# Tuning a minibinder against a DUF732 domain-containing protein

The target is a DUF732 domain-containing protein from Cyanophyceae.

Target sequence: MKKTLVLGLAGLAISAIALPSKGLANEPTKNPELHRRSMEYLTEFERVHQAAFGRTSAIASTDPTAVERWRTMLNWRIESALTYCKYLRNGGTPESDTMDAVAELIARNRQPTSKDTQTTAKELRQEFLVMMSIAPKHFCPEKAKL

Starting binder, 72 residues: RRERLARLAEETSAVLRDGSRVFLEIDEEDPFRGVVAFRVFRVDARGRRRSGLAIKVNPEGNLRLLDVRFRD

All structures and outcomes here are computed, with each substitution judged by its predicted interface rather than by experiment.

## Step 1: K56→Y

Binder K56, on strand 4, has no known contacts because the starting design cannot be placed reliably on the target. Is K56→Y likely to strengthen binding?

Result: No, it probably weakens it. The placement remains uncertain, so no contact explains the decline. The starting sequence stays as the working design.

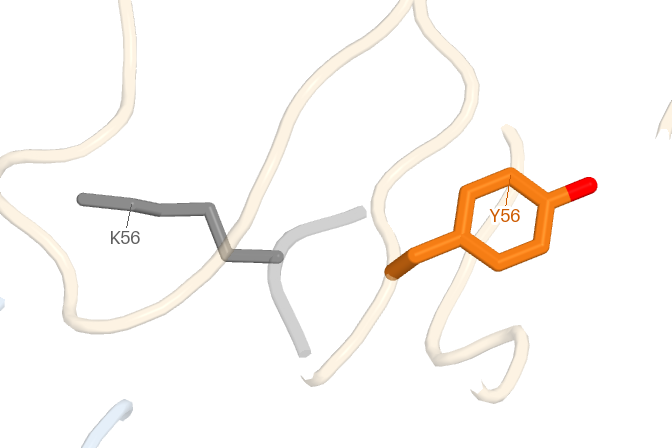
K56→Y with the old binder laid onto the new pose and no target residue near enough to draw; close-ups show old side chains in gray, new ones in orange and target residues in blue. These views use one predicted model apiece and draw its polar contacts as dashes; the text goes by what most predictions agree on, which may be fewer bonds.

## Step 2: R17→P and L63→P

Binder R17 lies in a loop and L63 on strand 5, neither with a known partner. Do R17→P and L63→P give the target a stronger partner?

Result: No, a weaker one is predicted, and both are dropped. There is still no dependable pose to interpret, though proline generally suits strands poorly because it lacks a backbone NH.

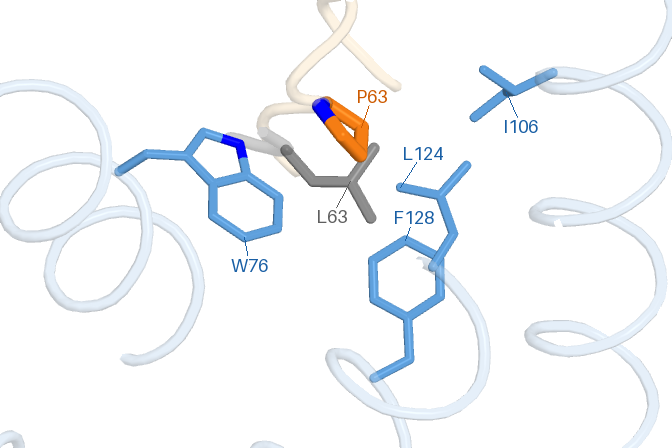
L63→P with target W76, I106, L124 and F128.

## Step 3: A14→L

Binder A14 is a small residue on strand 1, also without established contacts. What would you expect from A14→L?

Result: Expect stronger binding, probably. L14 rests against target A101, E104, L105 and R108, a helical patch that leucine's longer nonpolar side chain can plausibly cover better than alanine's methyl group. This becomes the working design.

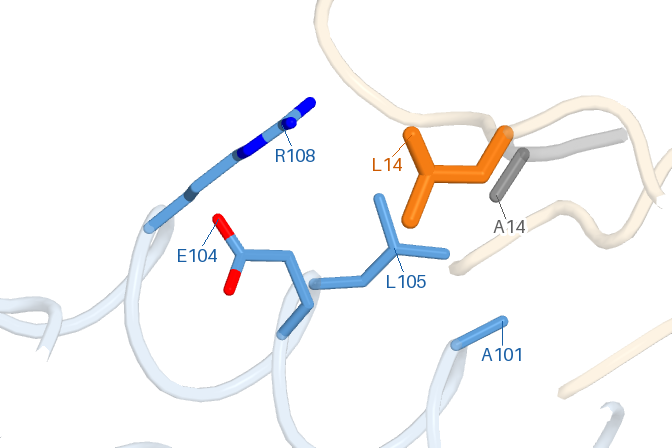
A14→L with target A101, E104, L105 and R108.

## Step 4: P59→A and V68→M

The loop backbone at binder P59 hydrogen-bonds to target R110, while V68 on strand 5 touches target Y87. What happens to binding with P59→A and V68→M?

Result: Predicted binding increases greatly, and both are kept. A59 preserves the hydrogen bond, and M68 reaches target Y84 and E95 as well as Y87. Binder L65 trades target M131 for Y84, and binder R64 stops packing against target E79. Methionine's flexible length may suit the tyrosines, but the loop change could matter too.

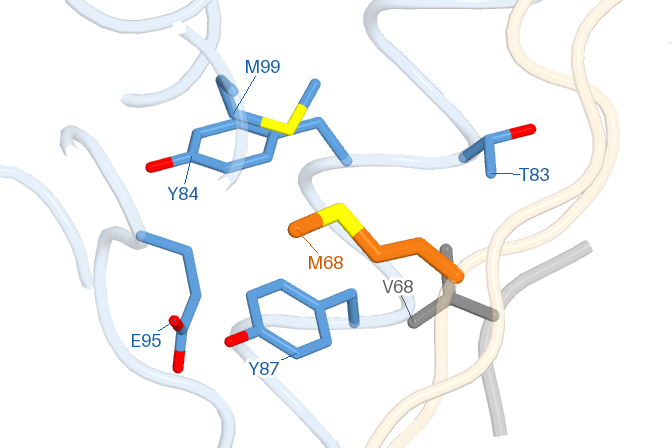
V68→M with target T83, Y84, Y87, E95 and M99.

## Step 5: L63→P and F70→K

On strand 5, binder L63 sits against target L124 and F128, and binder F70 against target Y87 and E95. Are L63→P and F70→K likely to strengthen binding?

Result: No, they probably weaken it severely, and neither is kept. The binder no longer settles into a reliable position. Proline may distort the strand, as it may have in step 2, while lysine removes an aromatic contact.

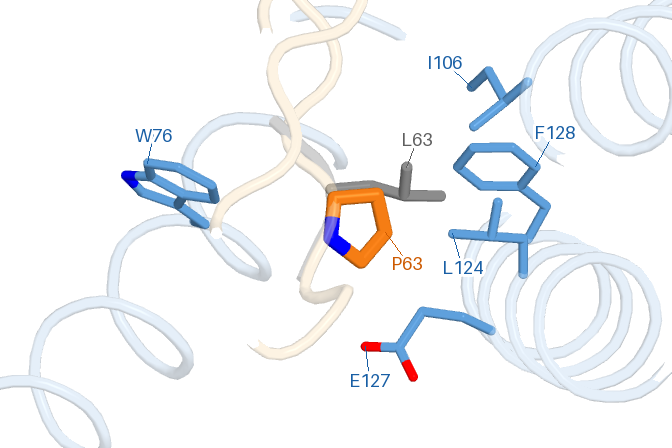
L63→P with target W76, I106, L124, E127 and F128.

## Step 6: N58→E and R64→Y

Binder N58 on strand 4 and R64 on strand 5 both touch target W76. N58 also makes a backbone hydrogen bond to target R110, and R64 a salt bridge with target E79. Do N58→E and R64→Y make a stronger partner?

Result: No, a much weaker one is predicted, so both are dropped. E58 has no lasting contact, and Y64 lies against target L124. Binder L63 moves to target T72 and M73, and binder L65 to target W76. Losing the polar anchors may let the strands slip.

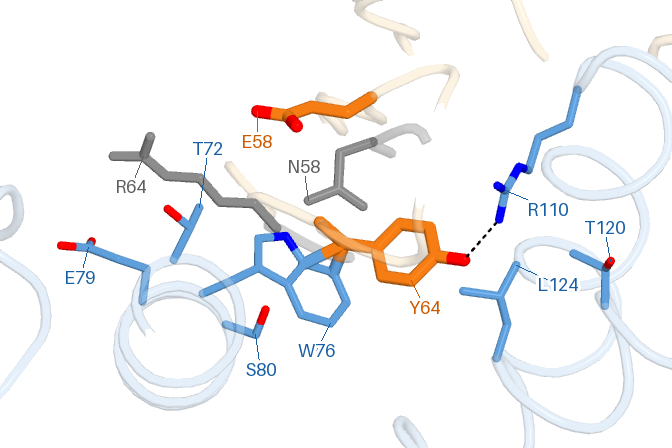
R64→Y and N58→E with target T72, W76, E79, S80, R110, T120 and L124.

## Step 7: S13→D and N58→D

Binder S13 on strand 1 grazes target L105 and R108, while N58 contacts target W76 and R110. What would you expect from S13→D and N58→D?

Result: Expect much weaker binding, likely; neither is kept. D13 makes no consistent contact, and D58 retains W76 but loses the hydrogen bond to R110. Binder V57 and E60 also stop packing against target R110 and R69, respectively. Position 58 may tolerate negative charge poorly, though neither acidic replacement is tested alone.

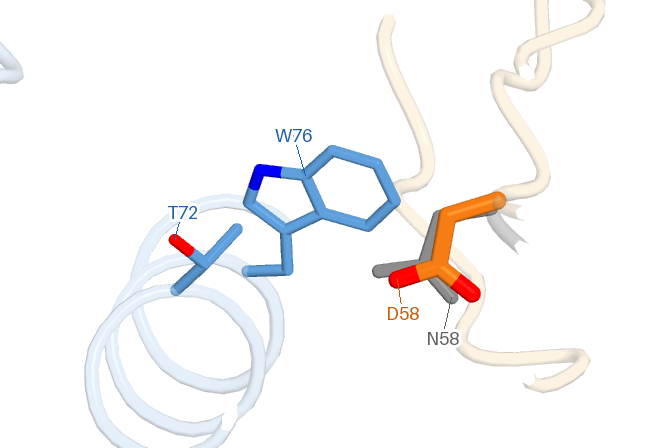
N58→D with target T72 and W76.

## Step 8: F38→S and L65→S

Binder F38 on strand 3 covers target I106 and N109. Binder L65 on strand 5 lies against target S80, T83 and Y84, with backbone hydrogen bonds to S80 and T83. What happens with F38→S and L65→S?

Result: Predicted binding decreases sharply, the pose becomes uncertain, and both are discarded. Small, polar serine probably cannot replace the lost nonpolar surface, though the blame cannot be divided between the sites.

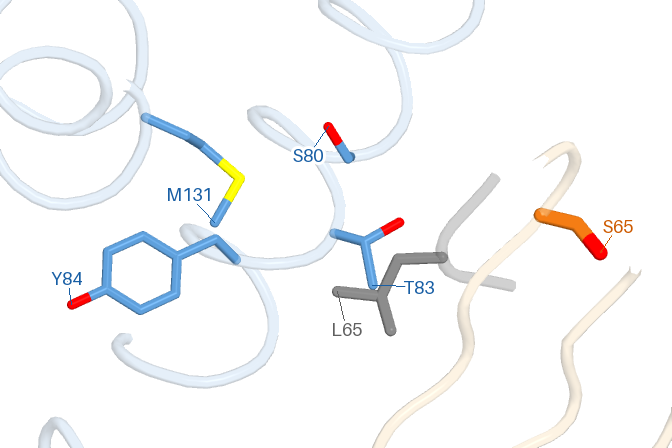
L65→S with target S80, T83, Y84 and M131.

## Step 9: I26→V and K56→D

Binder I26 on strand 2 only brushes target N109, and binder K56 leans on target W76. Are I26→V and K56→D likely to strengthen binding?

Result: Yes, likely, and both join the working design. V26 and D56 keep the same partners. Binder V35 now reaches target W76, and binder R64 regains its packing against target E79, while binder L65 leaves target Y84. A subtle repositioning may be responsible, but the contacts do not show which substitution helps.

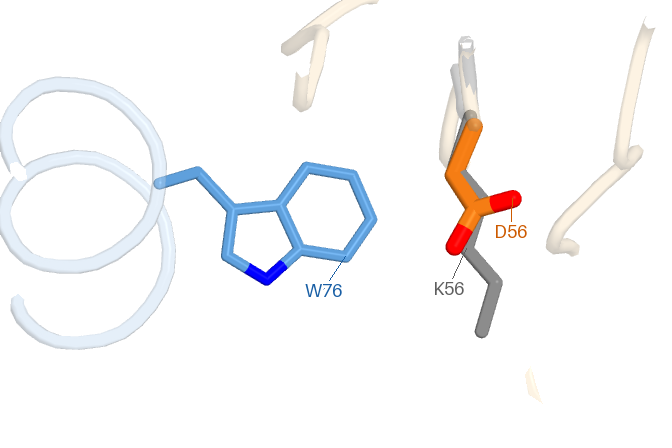
K56→D with target W76.

## Step 10: T12→N and F38→Y

Binder T12, in a loop, makes glancing contact with target L105, while F38 rests on target I106 and N109. Do T12→N and F38→Y make a stronger partner?

Result: No, a roughly equivalent one is predicted, so the working design stands. N12 remains peripheral, and Y38 keeps the ring's contacts while adding a hydrogen bond to N109. Binder L63 gains target E127, but binder A59 loses its hydrogen bond to target R110. These changes may offset one another.

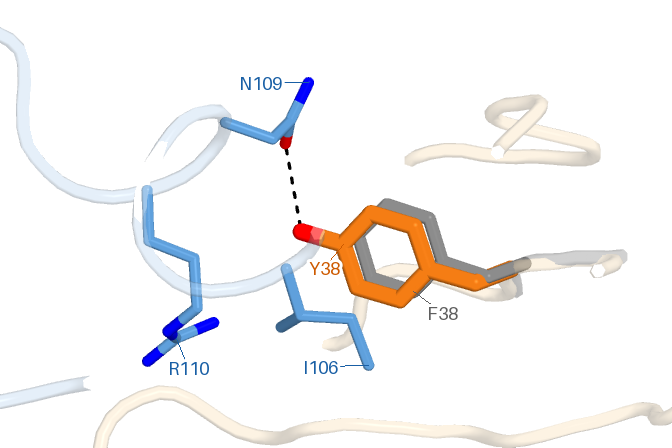
F38→Y with target I106, N109 and R110.

## Step 11: F38→Y and F70→P

Binder F38 touches target I106 and N109, and binder F70 now touches target Y87, E95 and T98. What would you expect from F38→Y with F70→P?

Result: Expect roughly unchanged binding; the pair is not adopted. Y38 again hydrogen-bonds to N109. P70 keeps Y87 and exchanges its other partners for target N90 and G92, while binder L14 loses target R108. Proline may be tolerable this close to the chain's end.

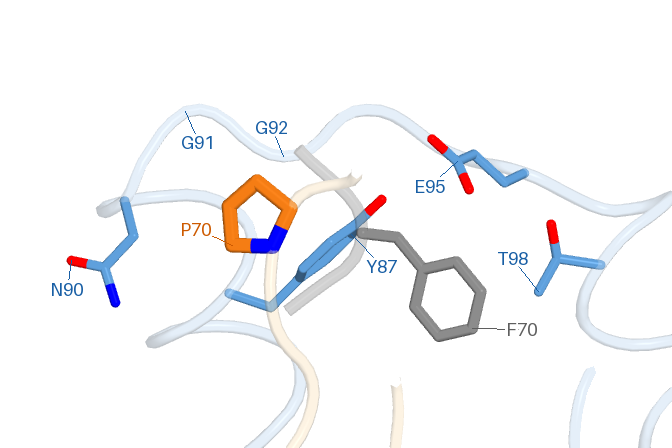
F70→P with target Y87, N90, G91, G92, E95 and T98.

## Step 12: N62→L and L65→K

On strand 5, binder N62 touches target M73, while L65 packs against and hydrogen-bonds to target S80 and T83. What happens with N62→L and L65→K?

Result: Predicted binding decreases steeply, leaving no trustworthy pose, and both are dropped. Lysine may bring a charge into a snug site that favors nonpolar side chains, although N62→L could contribute.

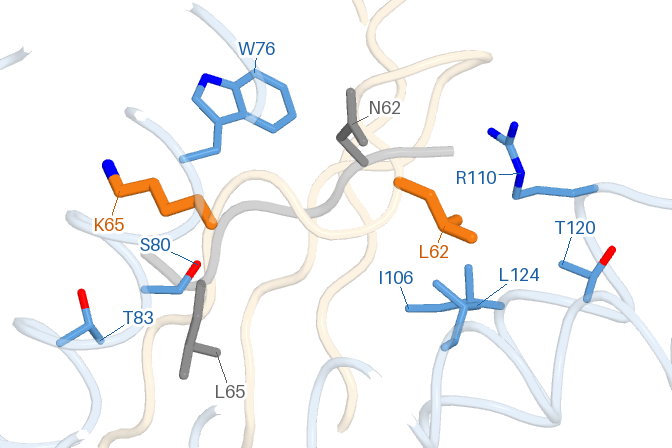
L65→K and N62→L, laid onto the earlier design's pose, with target W76, S80, T83, I106, R110, T120 and L124.

## Step 13: E60→P and F70→W

Binder E60, in a loop, forms a salt bridge with target R69, and binder F70 contacts target Y87, E95 and T98. Are E60→P and F70→W likely to strengthen binding?

Result: No, they probably weaken it greatly, and neither is kept. P60 has no stable partner, and W70 retains only Y87. Binder V57 and N58 lose their packing and hydrogen bond, respectively, with target R110. Proline removes the charge pair and may reshape the loop, though tryptophan's bulk could also hurt.

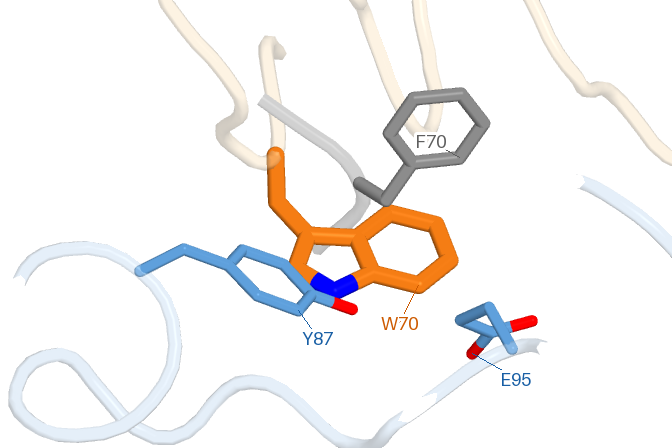
F70→W, with the old binder laid onto the new pose, beside target Y87 and E95.

## Step 14: L14→I and L65→K

Binder L14 covers target A101, E104, L105 and R108, and L65 sits against target S80 and T83. Do L14→I and L65→K make a stronger partner?

Result: No, a far weaker one is predicted, with no dependable placement, and both are discarded. L65→K is shared with step 12, making it the likelier cause. Isoleucine's own effect remains unknown.

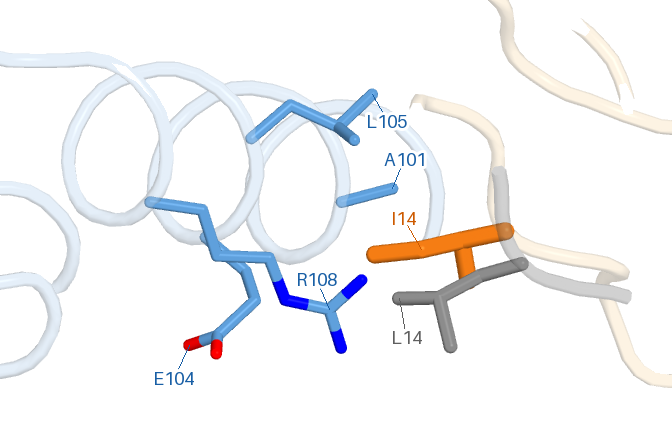
L14→I with target A101, E104, L105 and R108.

## Step 15: I55→L and M68→N

Binder I55 on strand 4 touches target I106 and F128, while M68 lies against target Y84 and Y87. What would you expect from I55→L and M68→N?

Result: Expect much weaker binding, likely; both are dropped. L55 keeps only I106, and N68 has no persistent contact. Other contacts rearrange, with binder V22 leaving target L105 and binder F38 leaving target I106. Short, polar asparagine probably suits the tyrosines poorly, but leucine's different branching may also matter.

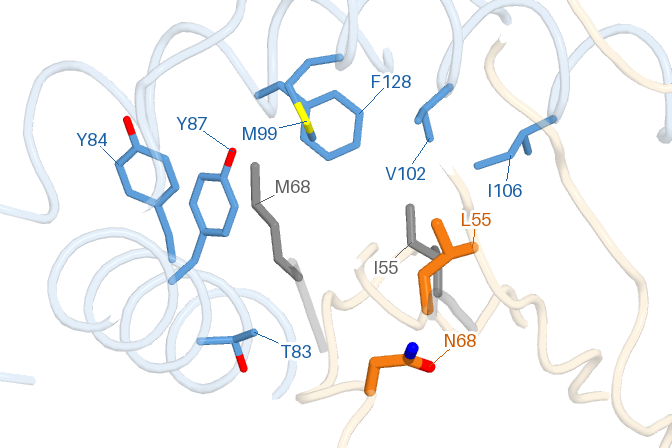
I55→L and M68→N with target T83, Y84, Y87, M99, V102, I106 and F128.

## Step 16: F38→Y and S51→I

Binder F38 rests on target I106 and N109, while S51 on strand 4 has no regular target contact. What happens with F38→Y and S51→I?

Result: Predicted binding increases, and both are kept. Y38 hydrogen-bonds to N109, I51 reaches target E95, and binder F70 gains target G92. Some contacts disappear, including binder M68's with target Y84. The earlier F38→Y pairs were about neutral, which hints that strand-friendly isoleucine helps, though it is never tested alone.

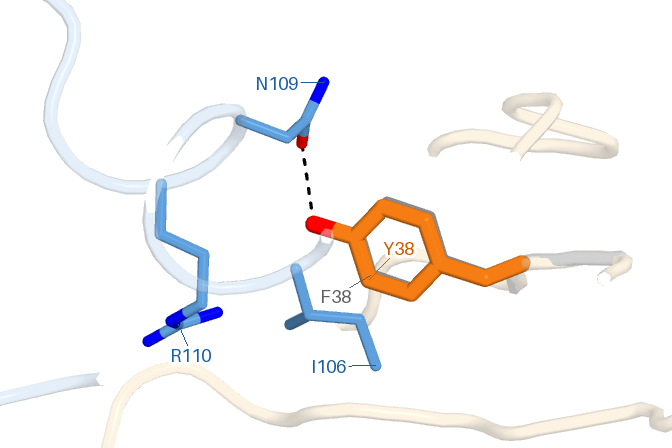
F38→Y with target I106, N109 and R110.

## Step 17: E60→D

Binder E60 packs against target R69 and pairs with its charge. Is E60→D likely to strengthen binding?

Result: No, it is probably neutral, and E60 stays. D60 maintains the packing and salt bridge, while binder L53 gains target V102. Either length of acidic side chain appears to serve.

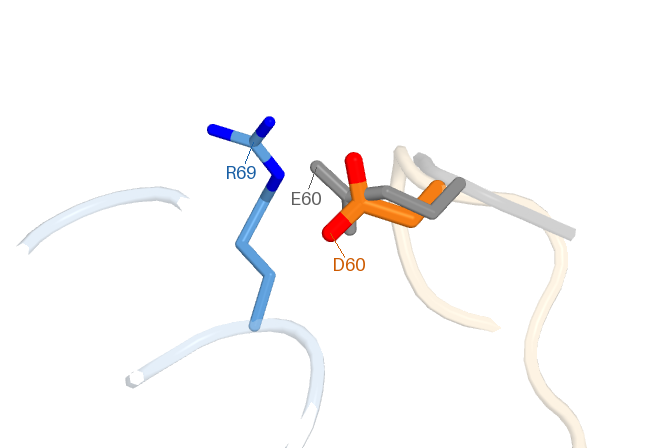
E60→D with target R69.

## The final design

The best design comes from step 16 and carries A14→L, I26→V, F38→Y, S51→I, K56→D, P59→A and V68→M. It has a confidently modelled interface and is predicted to bind far better than the start.

Final sequence: RRERLARLAEETSLVLRDGSRVFLEVDEEDPFRGVVAYRVFRVDARGRRRIGLAIDVNAEGNLRLLDMRFRD

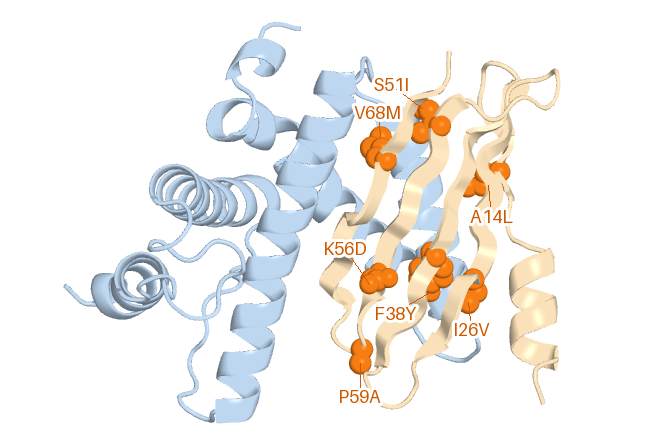
The whole final complex, with the target pale blue, the binder pale orange and side chains that differ from the start as orange spheres.

## What this target wants

The predictions favor binder strands that lay nonpolar side chains across the target's helices. Leucine at 14, the one gain traced to a single substitution, covers target A101, E104 and L105. Binder V22, L24, V40, L53, I55 and V57 extend that surface over the target's M99 to I106 stretch, with I51 against target E95. An aromatic at 38 suits target I106 and N109.

On strand 5, the predictions favor leucine at 63 against target L124 and F128, leucine at 65 against target S80 and T83, and methionine at 68 beside target Y87. Position 70 appears more adaptable.

Polar anchors complete the modelled interface. Binder R42 pairs with target E95 and D97, binder R64 with target E79, and an acid at 60 with target R69. Binder N58 joins V35 and D56 against target W76, and its backbone hydrogen-bonds to target R110.

The predictions argue against proline at 60 or 63, an acid at 58, serine or lysine at 65, and giving up R64 or the nonpolar side chains at 38 and 68. These warnings all come from paired substitutions, and those that recur, at 58, 63 and 65, have the most support.